Refining a nanobody against a Phytophthora RxLR effector

The starting design is a 113-residue nanobody that sits against a mostly helical surface of its target, an RxLR effector protein from Phytophthora. Every structure and every effect on binding described here is computed, not measured.

Target sequence: MWAKNTHVVKSLVDTRKVAKAKKLYTQGASYHAFLKANISPEQLYRALDLERDMRNAMKFDGNWASLHNNPRFMIWRKYDTIWTGVQNKKMGVV

Starting nanobody: QVQLVESGGGLVQPGRSLRLSCAASGYTFSFAFAAWYRQAPGKQRELVASIDSDGSPNYADSVKGRFTISRDNGKNTVYLQMNSLKPEDTAVYYCNVYPRDYWGQGTQVTVSS

Predicted structure:
């Protein structure tokens, strides 16, 4: 049932942006390069295949502690913080 | 800011049911996982149930077959249906969302004669 309601309220993930994020990551690009390419935290999350790591942590650890030793996850968390800060500064509103 | 608000706890007799809700405001992760944890006095917090972004659930052995986790698209809410409640289910129940790692304040569930 999630998928049906998700189609109504969610936008589709831009696969071009996910591919760009993978390329930038492989090249060792700075966080500012991701911002300039307009990569969202969701796009980077998918580019780094973090959903698999999240499932593993939930199933095997029973918590999230192992993700904090995962370099890809920590890069994502830092980018999410930076991106959110930039978006909040631009908008002032939702 | 993000807020998670649990509700639906209470005092019930063994064998009865409760439905917990966790409503998120200011949070719209399409890829978020959600979980229910519980903590009894003097014990460590333990995972009860989790649900991934596609709606696939996972359960602790102690609640499997009795509890059902679900997620409502559009309402940004996670539920825990708790059937056949036992005294050992007595605890404060917390909801958690990840990867941004937000927690609710907890709701008390007490199962006693």
């Amino acid at each position: 049932m999630w998928a049906k309601n998700t189609h109504v309220v969610k936008s589709l993930v831009d696969t071009r942006k996910v591919a760009k994020a993978k390329k930038l990551y492989t090249q060792g690009a700075s966080y500012h390069a991701f911002l300039k390419a307009n990569i969202s935290p969701e796009q980077l999350y998918r580019a780094l295949d973090l959903e698999r790591d999240m499932r593993n942590a939930m199933k095997f650890d029973g918590n999230w502690a192992s993700l904090h030793n995962n370099p890809r996850f920590m890069i994502w968390r830092k980018y999410d913080t930076i991106w959110t800060g930039v978006q909040n500064k631009k908008m002032g509103v939702v | 800011q993000v807020q998670l608000v649990e509700s639906g706890g209470g005092l019930v007799q063994p064998g009865r049911s409760l439905r917990l809700s966790c409503a998120a405001s200011g949070y719209t992760f399409s890829f978020a996982f959600a979980a229910w944890y519980r903590q009894a006095p003097g014990k460590q917090r333990e995972l009860v149930a989790s649900i991934d972004s596609d709606g696939s659930p996972n359960y602790a052995d102690s609640v499997k077959g009795r509890f059902t986790i679900s997620r409502d698209n559009g309402k940004n809410t996670v539920y825990l249906q708790m059937n056949s409640l036992k005294p050992e289910d007595t605890a404060v129940y917390y909801c958690n969302v990840y990867p941004r790692d937000y927690w609710g304040q907890g709701t008390q569930v007490t199962v006693s004669s």

Residues are numbered sequentially along each chain, not by an antibody scheme. The binder's CDR3 sets Tyr98 and Pro99 against a hydrophobic patch that includes target Met54, Trp64 and Phe73. In CDR1, Phe33 shares that patch, while Phe31 rests near target Tyr45. Binder Asp52 and Asp54 in CDR2 form salt bridges with target Arg55, and binder Arg100 pairs with target Asp80. Each mutant is built from the best design so far, the incumbent.

1. Pro99Tyr+Arg100His alters CDR3, where the proline lies against target Tyr45, Met54, Phe73 and Trp76 and the arginine pairs with Asp80. Adding these swaps is predicted to make binding far weaker. The mutant cannot be placed reliably, so its contacts are unknown. Crowding by tyrosine or loss of the salt bridge could be responsible.

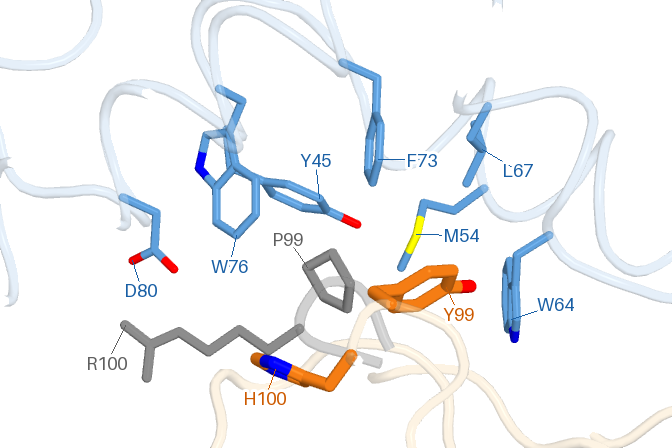
Pro99Tyr+Arg100His is laid onto the earlier pose near target Tyr45, Trp76 and Asp80, with old side chains gray, new ones orange and target residues blue. Throughout, dashed lines are the polar contacts of just the one model drawn; the discussion ignores those that don't recur across predictions.

2. Ser56Lys+Tyr98Met replaces a CDR2 serine with no steady target contact and a tyrosine that touches target Met54, Trp64, Leu67 and Phe73 and hydrogen-bonds to His68. When both are applied, binding is expected to strengthen, and this mutant becomes the incumbent. Met98 keeps target Met54, Trp64 and Phe73, Lys56 finds no partner, and binder Ser30 loses its hydrogen bond to target Glu42. Flexible methionine may fit the patch better than a rigid ring, though neither swap is tested alone.

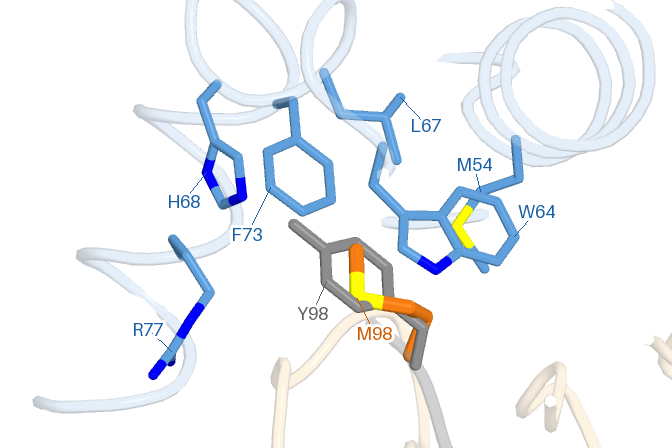
Tyr98Met is shown with target Met54, Trp64, His68 and Phe73.

3. Asp52Gly removes a CDR2 side chain that forms a salt bridge with target Arg55. The model says the swap leaves the interface about as strong, so the incumbent stays. Glycine only grazes target Glu51 and Arg55, and binder Pro99 loses some packing, but the backbone of binder Ser53 gains a hydrogen bond to target Glu51. That bond and the binder's remaining Asp54 may compensate.

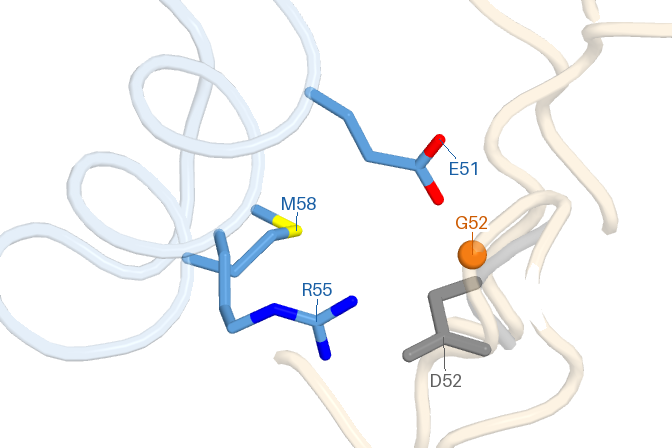
Asp52Gly is shown with target Glu51, Arg55 and Met58.

4. Ala32Ser+Asp101Pro changes a CDR1 alanine without steady target contact and a CDR3 aspartate that brushes target His68. As modelled, the pair appears to impair binding severely. Ser32 stays unengaged and Pro101 meets target Arg77, while binder Phe33, Tyr37 and Asn96 all lose interactions with target Trp64. Proline may distort the loop around that tryptophan, but the serine could also contribute.

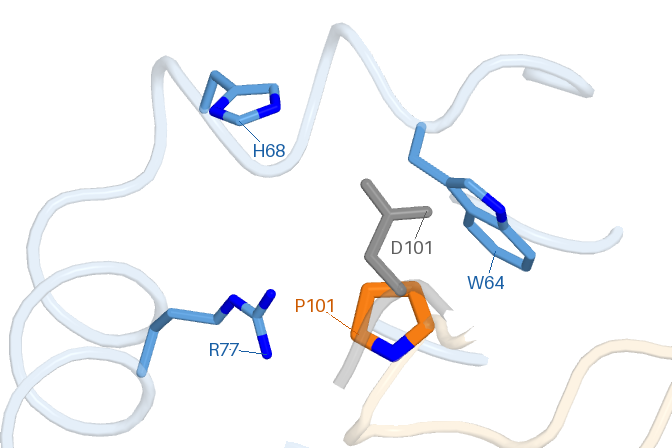
Asp101Pro is shown with target Trp64, His68 and Arg77.

5. Met98Gly strips away the side chain lying against target Met54, Trp64 and Phe73. Compared with the incumbent, this mutant is predicted to be the weaker binder. Glycine scarcely reaches Trp64, the pose shifts, and binder Phe33 parts from target Glu51 and Arg55. The hydrophobic patch is probably left underfilled.

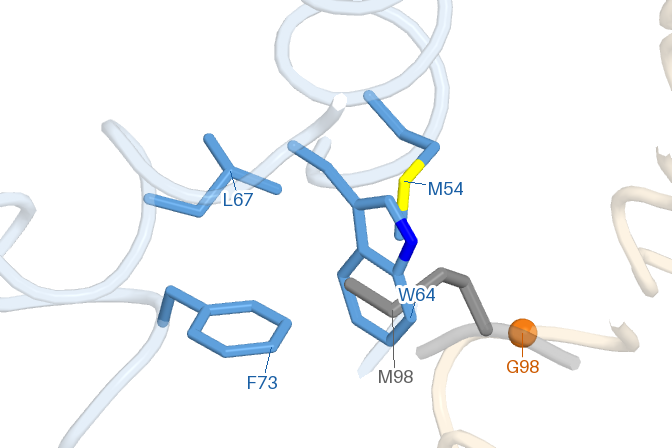
Met98Gly is shown with target Met54, Trp64 and Phe73.

6. Gly55Asn+Met98Val changes a CDR2 glycine with no lasting target contact and the same methionine on the hydrophobic patch. The mutant is computed to lower affinity. Asn55 engages nothing, Val98 touches target Met54 and Trp64 but misses Phe73, and binder Ser50 leaves target Met58. Valine may be too short, although this pair cannot separate the two effects.

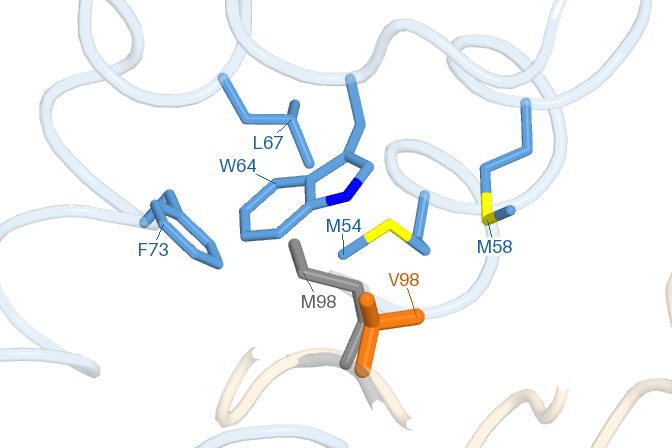
Met98Val is shown with target Met54, Met58, Trp64 and Phe73.

7. Tyr27Phe+Phe33Tyr exchanges two CDR1 aromatics. Tyr27 has no steady partner, whereas Phe33 nestles among target Glu51, Met54, Arg55, Met58 and Trp64. Adding these swaps is predicted to make binding weaker. Phe27 remains unengaged, and Tyr33 keeps the packing while gaining a hydrogen bond to target Glu51. The contacts do not explain the decline, though burying an extra hydroxyl may carry a cost.

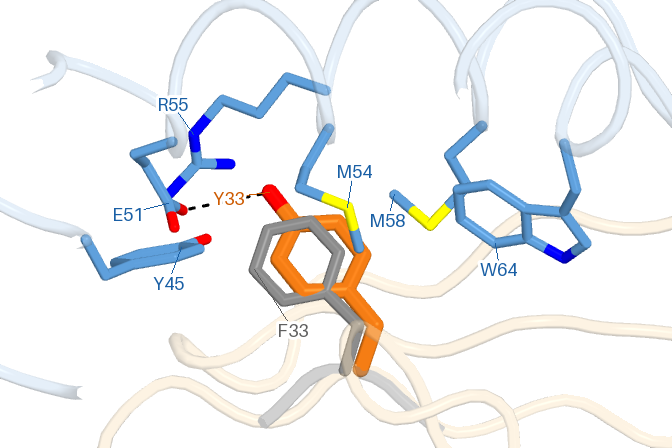
Phe33Tyr is shown with target Glu51, Met54, Arg55 and Trp64.

8. Tyr27Arg+Phe31Ser replaces that unengaged tyrosine and the ring resting on target Glu42, Tyr45 and Trp76. When both are applied, binding is expected to persist about unchanged, and the incumbent stays. Arg27 makes no steady contact and Ser31 retains only target Tyr45. Binder Phe29 now leans on target Glu42 and Tyr45, plausibly standing in for the missing ring.

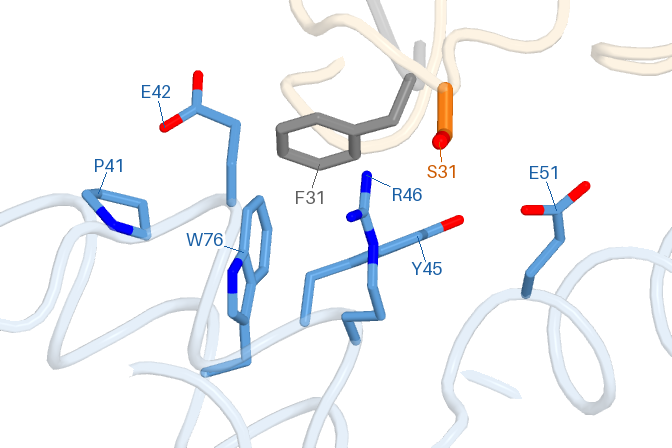
Phe31Ser is shown with target Glu42, Tyr45 and Trp76.

9. Arg100Trp replaces a CDR3 arginine that lies along target Trp76, pairs with Asp80 and hydrogen-bonds to Thr84. The model says the interface is about equally strong, so the swap is not kept. Tryptophan still touches target Trp76 and donates a hydrogen bond to Asp80, which suggests that packing plus a neutral donor can substitute for the charge.

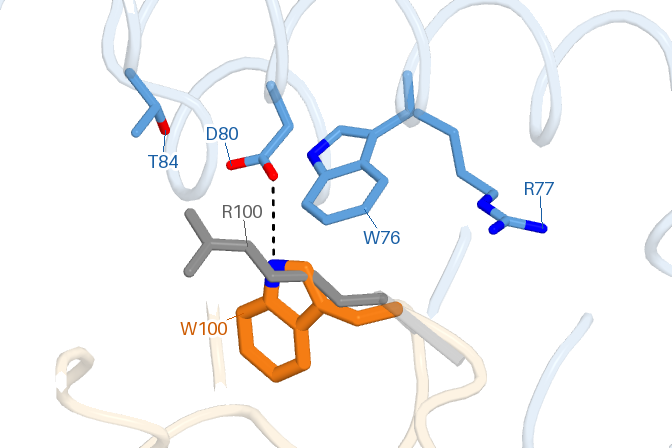
Arg100Trp is shown with target Trp76, Asp80 and Thr84.

10. Ser53Arg lengthens a CDR2 residue that hydrogen-bonds to target Glu51. In the model, it appears to impair binding. Arginine forms a salt bridge with that glutamate, but the pose shifts. Making room for the long side chain may cost more than the charge pair returns.

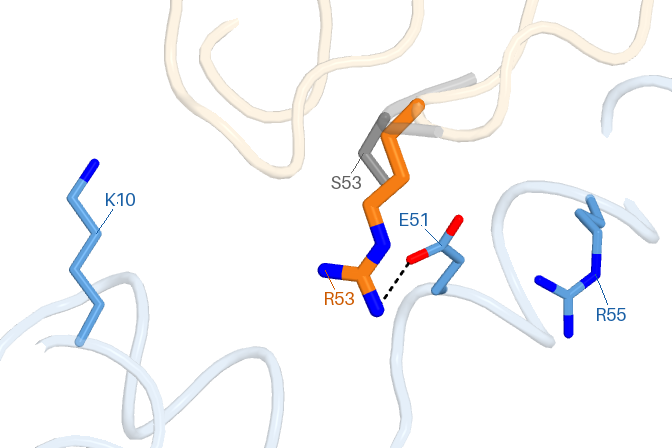
Ser53Arg is shown with target Lys10, Glu51 and Arg55.

11. Met98Leu puts a branched side chain where methionine meets target Met54, Trp64 and Phe73. Set against the incumbent, it is predicted to be the weaker binder. Leucine trades target Phe73 for Met58, and binder Phe33 and Asn96 lose their hold on target Trp64. Shape and reach seem to matter here beyond hydrophobicity.

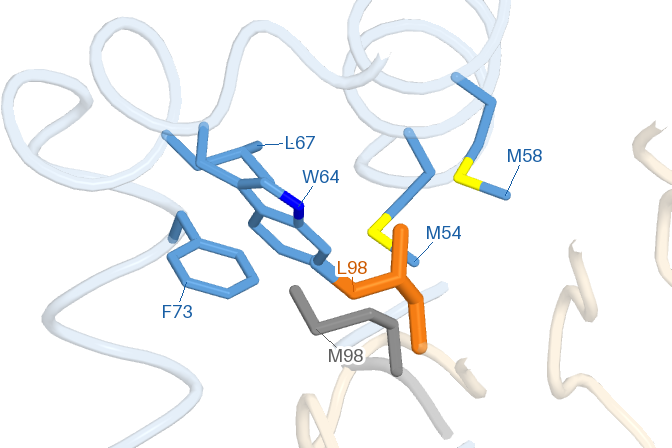
Met98Leu is shown with target Met54, Met58, Trp64 and Phe73.

12. Phe31Ser, now alone, removes the CDR1 ring from target Glu42, Tyr45 and Trp76. The mutant is computed to be affinity-lowering. Serine merely skims Glu42, and this time binder Phe29 gains no contacts. Comparison with mutant 8 suggests that Tyr27Arg offsets the loss there, perhaps by letting the loop rearrange.

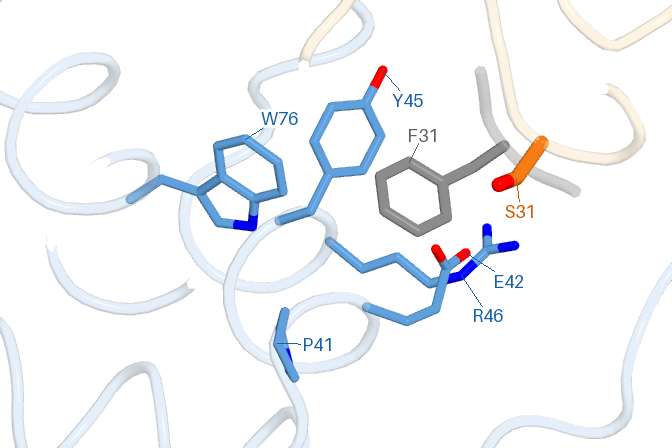
Phe31Ser is shown with target Pro41, Glu42, Tyr45 and Trp76.

13. Thr28Ile changes a CDR1 residue with no steady target contact. Adding it is predicted to make binding tighter, and the mutant becomes the incumbent. Isoleucine has no steady contact either, but the pose shifts and binder Phe31 leaves target Trp76. The contacts offer no clear reason for the gain, which may come indirectly from loop shape.

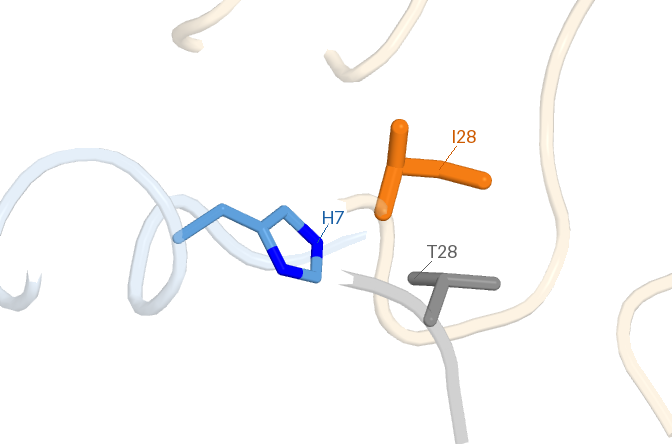
Thr28Ile is shown with target His7.

14. Met98Val, alone on the new incumbent, shortens the side chain touching target Met54, Trp64 and Phe73. When it is applied, binding is expected to weaken. Valine again misses Phe73, and despite gains elsewhere, binder Phe33 and Asp52 lose packing with target Met58 and Arg55, respectively. Glycine, leucine and valine all give up target Phe73, so reaching it probably matters.

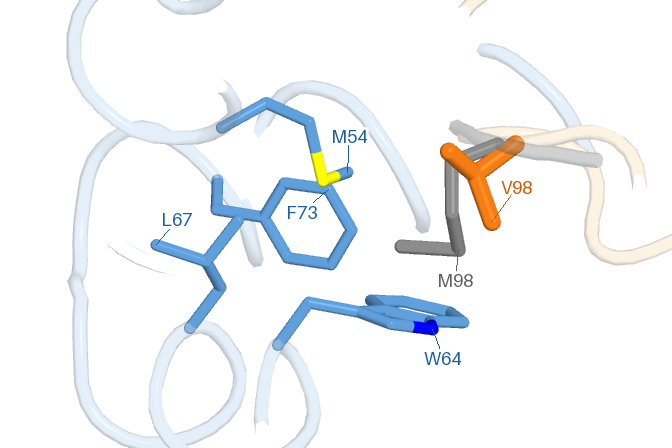
Met98Val is shown with target Met54, Trp64 and Phe73.

15. Gly26Gln adds a side chain at a CDR1 position that has no steady contact with the target. The model says it weakens the interface. Glutamine finds no partner, and binder Arg100 gains contact with target Trp76, neither of which explains the result. The loop may need a backbone conformation that glycine adopts more easily.

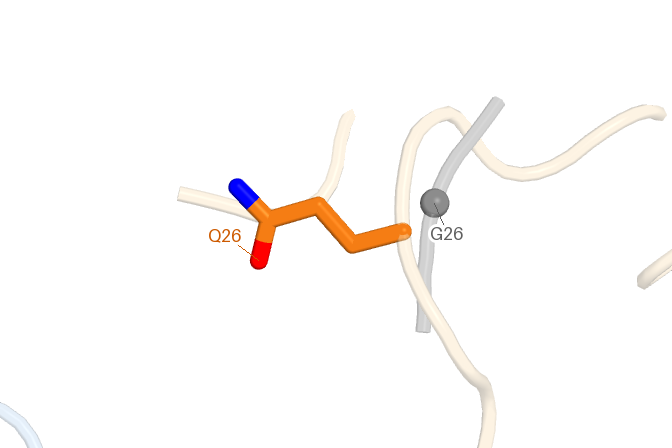
Gly26Gln is shown with no target residue near enough to draw.

16. Phe33His places a smaller, polar ring where phenylalanine now touches target Glu51, Met54, Arg55 and Met58. As modelled, it appears to enhance binding, and it is kept. Histidine hydrogen-bonds to target Glu51 and lies against Glu51, Met54 and Trp64. Binder Ala35, Leu47 and Ser53 gain contacts with target Trp64, Met58 and Arg55, respectively, though binder Asn96 loses its hydrogen bond to Trp64. Binder Asp54 also no longer sits close to the like-charged target Glu51. Tyrosine bonds to the same glutamate in mutant 7, so histidine's compactness may be the difference, although those designs differ elsewhere too.

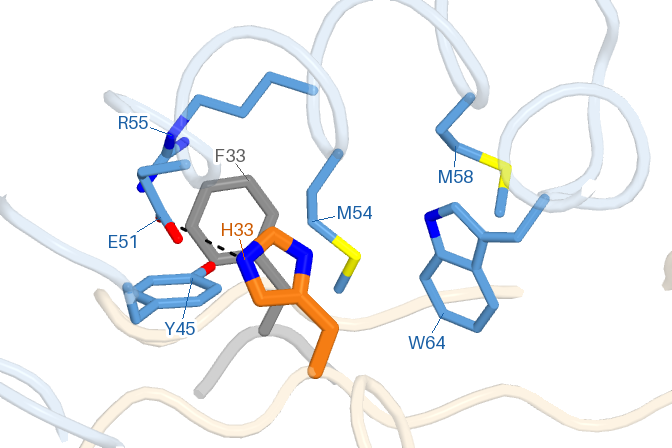
Phe33His is shown with target Glu51, Met54, Arg55 and Trp64.

The best design is Thr28Ile+Phe33His+Ser56Lys+Tyr98Met. Its interface is modelled with confidence, and it is predicted to bind far better than the starting nanobody.

Final sequence: QVQLVESGGGLVQPGRSLRLSCAASGYIFSFAHAAWYRQAPGKQRELVASIDSDGKPNYADSVKGRFTISRDNGKNTVYLQMNSLKPEDTAVYYCNVMPRDYWGQGTQVTVSS

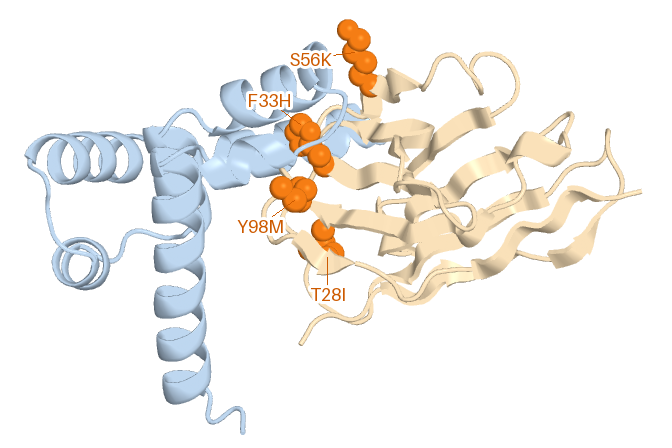
The final complex shows the target in pale blue and the binder in pale orange, with side chains that differ from the start as orange spheres.

For this target, the predictions favor a binder that covers the hydrophobic patch closely and meets the charges around it. At binder position 98, they prefer a long, unbranched methionine spanning target Met54, Trp64 and Phe73, with Pro99 retained beside it. Position 33 does best with a compact ring that can hydrogen-bond to target Glu51, and CDR1 benefits from an aromatic ring against target Glu42 and Tyr45, normally Phe31. Isoleucine at 28 and glycine at 26 are favored without steady target contact.

At the edges, the predictions support a small polar residue at binder position 53, an acidic CDR2 partner for target Arg55, and a large hydrogen-bond donor at 100 facing target Asp80, although the salt bridges from positions 52 and 100 each appear dispensable. They disfavor short or branched residues at 98, arginine at 53, and the paired changes Pro99Tyr+Arg100His and Ala32Ser+Asp101Pro, the latter of which loosens the binder's grip around target Trp64.